User: Here are a target, an actinomycete HK97 gp10 family phage protein, and a starting nanobody. How do they fit together?

Target: MARRGRVTVRVSGRDRLRRRLEDLPEDIGQALRKGVRESAEAVRDDTKRGVRVDTGNLRDNVGIEYEEDGLVATVGWHEDSEYYAVFHERGTRSIPAQPALGPALERERARYRARLTAEVRAVLR

Nanobody: QVKLEESGGGSVQAGGSLRLSCAASGHTFSSYAMGWFRQVPGKEREGVARIRSSDGSTWYADSVRDRFTISQDNAKNTVYLQMNSLKLEDTAIYYCTLEDLDVIGVYGDDFVWGQGTQVTVSS

Here is the predicted structure of the unmutated complex.
């Protein structure tokens, strides 16, 4: 099967930073990267807890990749060899959908801005 | 290039109705929502209504609940906001939004914004 087979979501602290990347105090940049990392870890861990069908070690293979010097993370199944993750997350005619990644992202969406704000405030002390 | 084309704004007397439309083109998001924010000059933008594409579930701000209705035509990638029983405080610039539900971020990273359309309610 010749498909690009990744199922991932993105956590980003980037958009405002792109305009000011060169001017960020080091402590603020580190706080944002920490917030992104903690958010990505929460989504990964929630996804692992939510996996119902562990075919091919889907639960163990939920991973995080970082981009933009840690200001962006992608969470999920990154390898082409893990293409079967899409069948379980979204379902097929013969496989019912049992999403784990989408719901995990939605739970973090409710907390994300507060998490980043708390990290920035902590380094300003 | 993702584009949002808004229409339907204008002036109306209090108690009247308007219908806003927003057509989205050029996106390939697998999971998305569309909606409306509004902004009174000097204040922050506030959410008005939102509809999730996949299941049609809706959300409304308390200030517009039971007066505004959001709907979608997925074949046309278009969202509508029916605004009934309009009040003076509904005067604002209304922005259509497209939200990629596979991303969380700070403002501007997870939303595409329309140019805005003015709604003016007069006595």
């Amino acid at each position: 099967m010749a498909r690009r087979g990744r199922v991932t979501v993105r956590v980003s602290g980037r958009d405002r930073l792109r305009r000011r990347l060169e001017d960020l105090p080091e402590d603020i940049g580190q706080a944002l990267r920490k917030g992104v990392r903690e958010s990505a870890e929460a989504v990964r861990d929630d996804t692992k807890r939510g996996v119902r069908v562990d075919t091919g070690n889907l639960r163990d293979n939920v991973g995080i990749e970082y981009e933009e010097d840690g200001l962006v993370a992608t969470v999920g199944w990154h390898e082409d060899s893990e293409y079967y993750a899409v069948f379980h997350e979204r379902g097929t005619r013969s496989i019912p959908a049992q999403p784990a990644l989408g719901p995990a992202l939605e739970r973090e969406r409710a907390r994300y801005r507060a998490r980043l704000t708390a990290e920035v405030r902590a380094v300003l002390r | 290039q993702v584009k949002l084309e808004e229409s339907g704004g204008g002036s109306v007397q209090a108690g009247g109705s308007l219908r806003l439309s927003c057509a989205a083109s050029g996106h390939t998001f697998s999971s998305y929502a569309m909606g409306w924010f509004r902004q009174v000059p000097g204040k922050e933008r506030e959410g008005v209504a939102r509809i999730r594409s996949s299941d049609g579930s809706t959300w409304y701000a308390d200030s517009v609940r039971d007066r505004f209705t959001i709907s979608q035509d997925n074949a046309k990638n278009t969202v509508y906001l029916q605004m009934n029983s309009l009040k003076l405080e509904d005067t604002a610039i209304y922005y259509c939004t497209l939200e990629d539900l596979d991303v969380i971020g700070v403002y501007g990273d997870d939303f595409v914004w329309g140019q805005g359309t003015q709604v003016t309610v007069s006595s």

Advisor: The nanobody binds through CDR3. With each chain numbered sequentially, its D102 and I104 pair backbone to backbone with the target strand at R10 and S12. I104 also nestles against target V11 and helix residues L105, E108, R109 and Y112, while binder E99 forms a salt bridge with target R109. All structures and outcomes here are computed, not measured.

User: What does G105V/G108S do in CDR3?

Advisor: The candidate ranks worse, with no reliable pose. Neither glycine makes much contact, so the loop may need their flexibility.

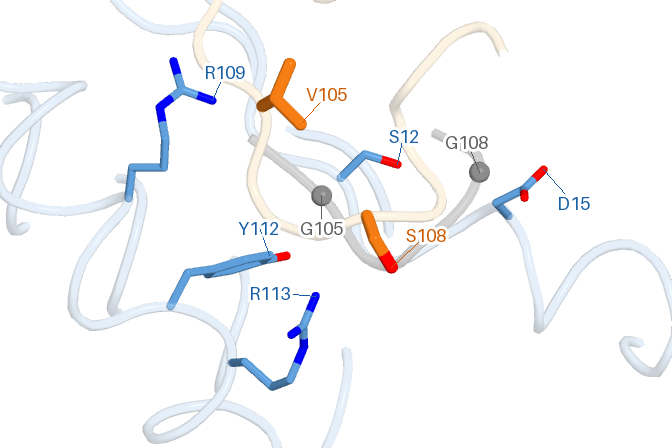
G105V/G108S overlaid on the earlier pose near target S12 and Y112, with old side chains gray, new ones orange and target residues blue. Dashes in these pictures mark polar contacts in a single prediction; some don't hold up in repeat predictions, and the text doesn't count them.

User: And L101E/V106F?

Advisor: Predicted affinity is higher, making this the parent sequence. E101 keeps the backbone hydrogen bond to target R109. Where valine only grazed the target, F106 lies against L32, R113, L116 and T117 and bonds to the S12 backbone. The pose shifts, bringing CDR2's R52 and W59 onto the target helix. Greater nonpolar burial may help, though neither substitution is isolated.

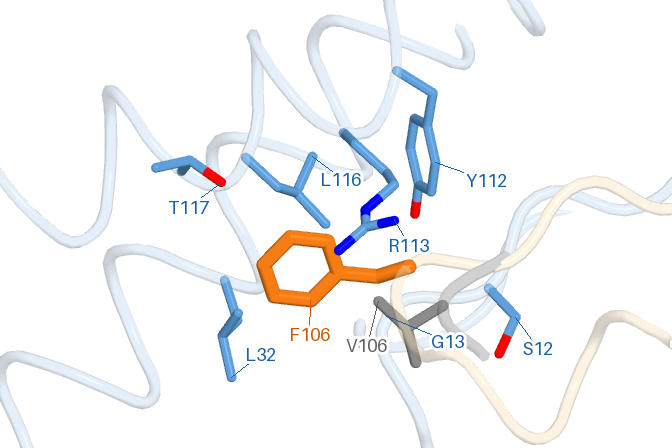
V106F among target L32, R113, L116 and T117.

User: What about E101Y/V103N?

Advisor: It ranks far lower, and its placement is uncertain. Both parent residues hydrogen-bond to target R109 through their backbones, and V103 rests against target R10, a contact polar asparagine may suit poorly.

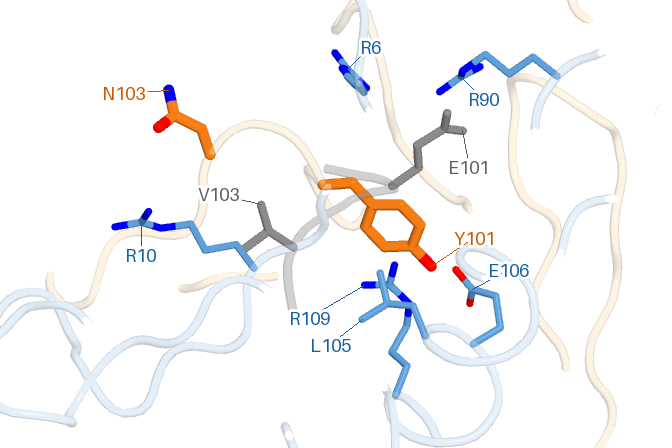
E101Y/V103N overlaid on the earlier pose near target R10 and R109.

User: How does E99M/Y107F/D109E fare?

Advisor: Predicted binding is greatly reduced, with no dependable pose. Methionine cannot keep E99's salt bridge, phenylalanine removes a hydroxyl near target G13 to D15, and glutamate extends an acid near target D15. Any could matter.

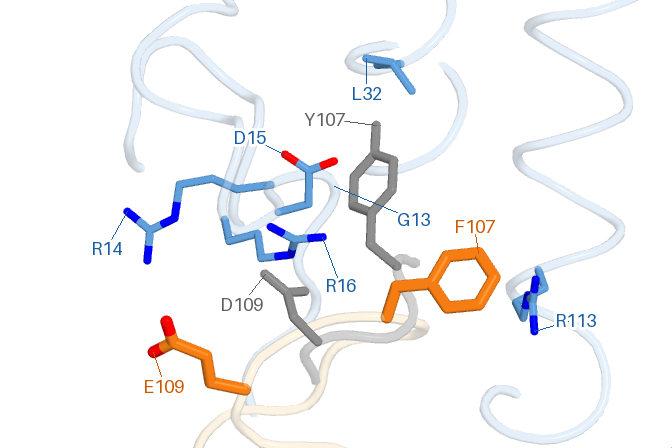
Y107F/D109E overlaid on the earlier pose near target R14 and D15.

User: And E101F/F106D?

Advisor: This ranks far worse and finds no clear pose. Aspartate puts a charge where F106 meets target L32 and L116, which is plausibly costly, although E101F may contribute.

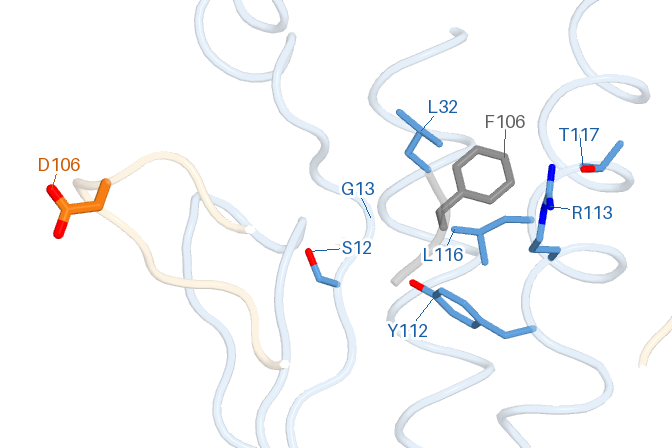
F106D overlaid on the earlier pose near target L32 and L116.

User: What happens with E99M/Y107F/F111Y?

Advisor: It ranks higher and becomes the parent sequence. M99 still lies along target R109, without the salt bridge. F107 keeps tyrosine's contacts and adds target L32, while binder position 111 makes no lasting contact either way. The shared substitutions are evidently tolerable, casting suspicion on D109E in the earlier triple, unless F111Y compensates here.

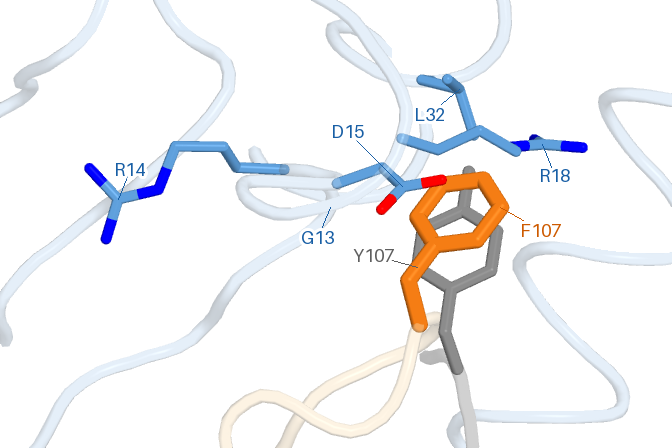
Y107F beside target G13, R14, D15 and L32.

User: What about V103S/F106D?

Advisor: Predicted affinity is lower. S103 retains the backbone bond to target R109 but loses valine's contact with R10. D106 gives up phenylalanine's packing and only brushes target S12 and R14. Both changes shed nonpolar contact, a likely cost.

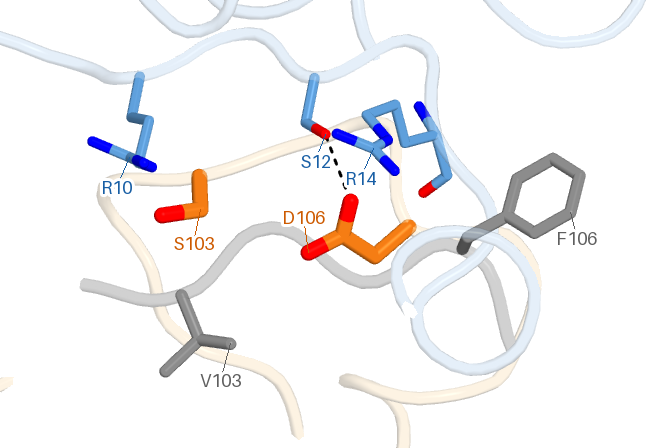
V103S/F106D near target R10, S12 and R14, with the old binder overlaid on the new pose.

User: And F29Y/F106P?

Advisor: The pair is predicted to stabilize the complex and is carried forward. P106 trades the ring's contacts and backbone bonds for a seat against target G13 and R14, while CDR2's D55 reaches target P99. Position 29, in CDR1, has no steady contact before or after. Proline may preorganize the loop; an aromatic there is apparently dispensable.

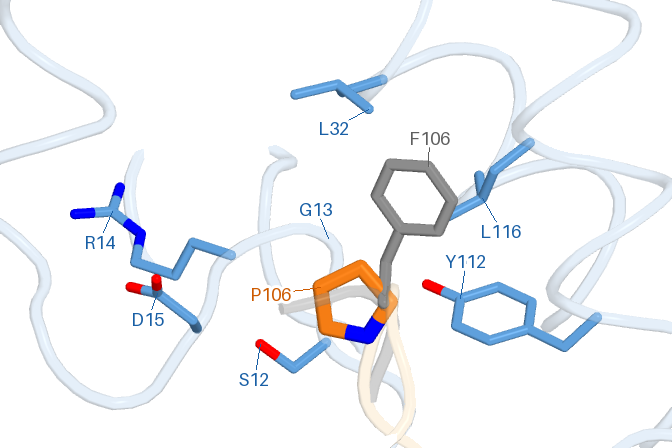
F106P beside target G13 and R14.

User: How does R52Q/E101R do?

Advisor: It ranks much lower. Q52 loses arginine's salt bridge with target E106, and binder R50 loses its own. R101 bridges to E106 instead but sits near the like-charged target R109, so moving the charge seems a poor exchange.

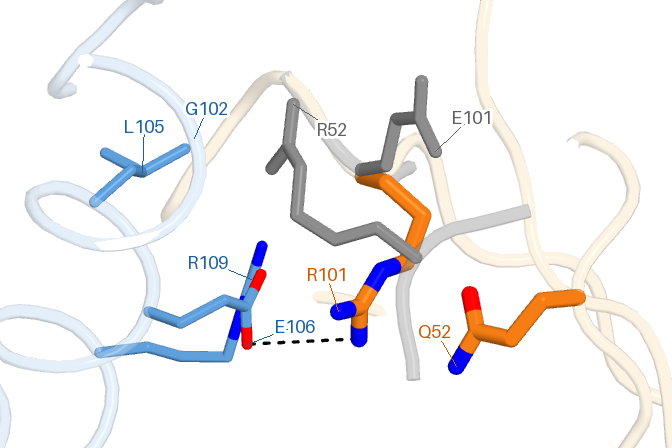
R52Q/E101R near target E106 and R109.

User: What about S57F/D109Q?

Advisor: Predicted binding is improved, giving a new parent sequence. In CDR2, F57 covers target P103 and E106, where serine hardly reached. Q109 removes a negative charge beside target D15 and bonds to that residue through its backbone. Binder Y29 and D110 gain hydrogen bonds to target R16. Added packing and relieved repulsion could both contribute.

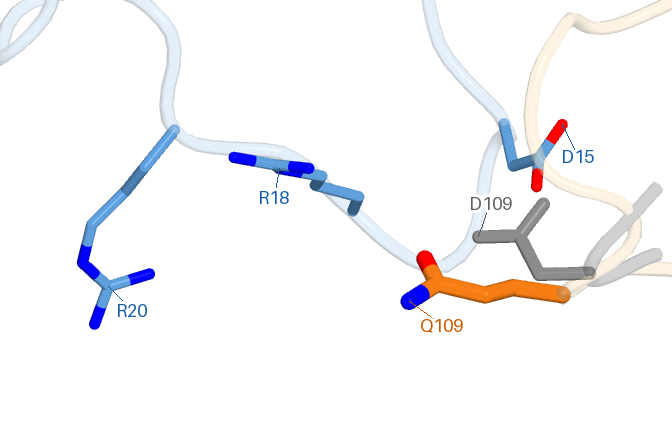
D109Q near target D15, R18 and R20.

User: And R52S/S54K/D110E?

Advisor: These are predicted to destabilize the complex considerably. S52 loses the bridge to target E106, and position 54 stays out of contact. D110 held target R16 and L17 by hydrogen bonds, with a salt bridge to R16; in a shifted pose, E110 pairs with target R109 instead. Two likely anchors go together.

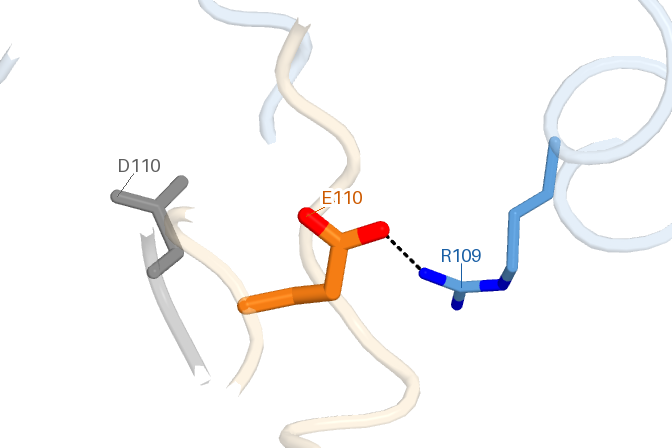
D110E and target R109, with the old binder overlaid on the new pose.

User: What does G108L/D110Y do?

Advisor: It ranks worse. L108 touches target D15 and R16 but lacks glycine's backbone bond to D15. Y110 loses aspartate's contacts, and binder Y29 releases target R16. Packing apparently cannot replace this polar network.

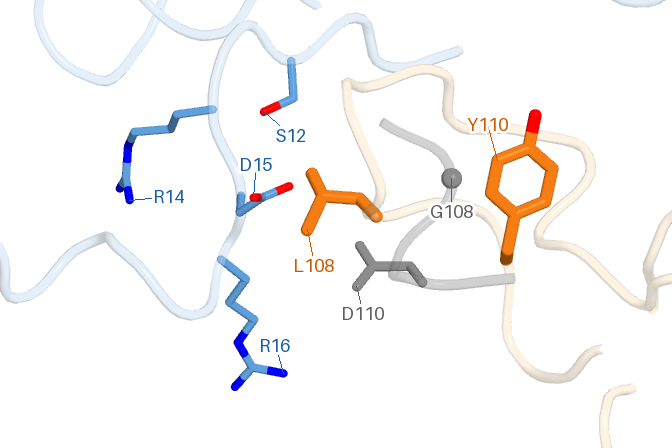
G108L/D110Y near target D15 and R16, with the old binder overlaid on the new pose.

User: And A33Y/G108Y?

Advisor: Predicted affinity is far lower, with no trustworthy pose. CDR1's A33 sits at the edge of target E106 and R109, and G108 bonds to target D15. Either site may lack room for tyrosine.

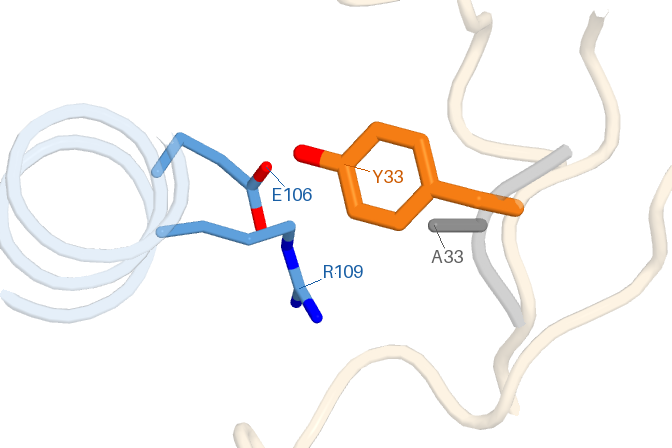
A33Y near target E106 and R109.

User: How about I104L/G105H?

Advisor: The candidate ranks lower. L104 keeps isoleucine's contacts, and H105 reaches target R16, whereas glycine made little contact. However, the pose shifts and binder R50 loses its bridge to target E106, perhaps because the loop changes shape.

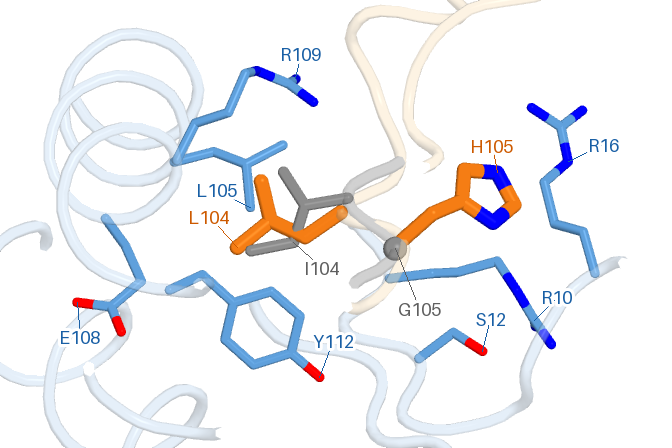
I104L/G105H near target R10, R16, L105 and Y112.

User: What about R52W/Q109K?

Advisor: Predicted binding is sharply reduced, and the pose is unresolved. Tryptophan cannot form R52's salt bridge with target E106. Lysine might complement target D15, which Q109 contacts, but its separate effect is unknown.

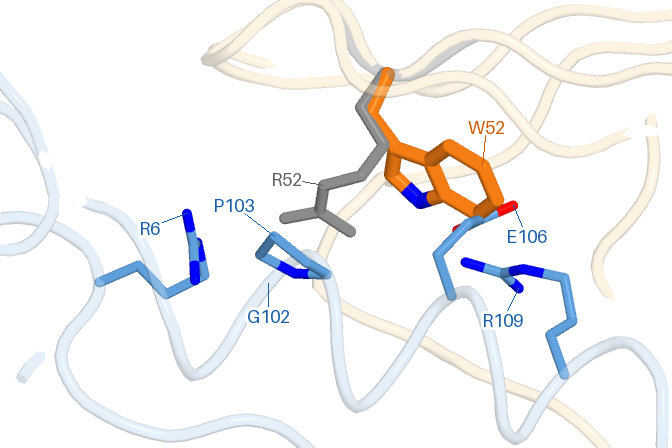
R52W overlaid on the earlier pose near target G102, E106 and R109.

User: And R52S/D102F?

Advisor: It ranks far worse. S52 again leaves target E106. F102 preserves the backbone pairing with target R10 but loses aspartate's salt bridge to R6, and binder Y29 and D110 lose hydrogen bonds to target R16. Losing two charge pairs plausibly explains the drop.

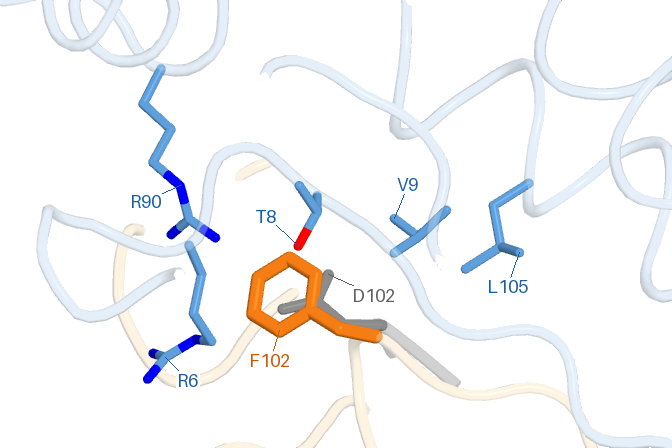
D102F near target R6, T8 and V9.

User: Which design comes out best, and what does this target want?

Advisor: The best carries F29Y/S57F/E99M/L101E/V106P/Y107F/D109Q/F111Y. It ranks far higher than the start, with a confidently predicted interface.

Final sequence: QVKLEESGGGSVQAGGSLRLSCAASGHTYSSYAMGWFRQVPGKEREGVARIRSSDGFTWYADSVRDRFTISQDNAKNTVYLQMNSLKLEDTAIYYCTLMDEDVIGPFGQDYVWGQGTQVTVSS

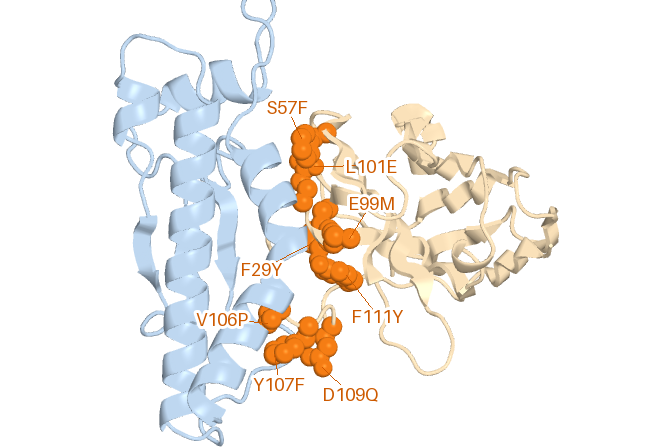
The final complex, with target pale blue, binder pale orange and side chains that differ from the start as orange spheres.

The predictions favor a CDR3 that pairs with the target strand at R10 and S12, with nonpolar V103 against R10 and I104 between strand and helix. Binder position 106 does well with phenylalanine or proline, and F57 adds packing over target P103.

They also favor matched charges: binder R50 and R52 at target E106, binder D102 at target R6, and binder D110 at target R16, with neutral Q109 beside target D15.

They disfavor replacing binder R52 or D110, enlarging G105 or G108, making position 103 polar, and placing aspartate at 106 or an aromatic at 101. Every candidate combines substitutions, so these individual preferences remain inferences.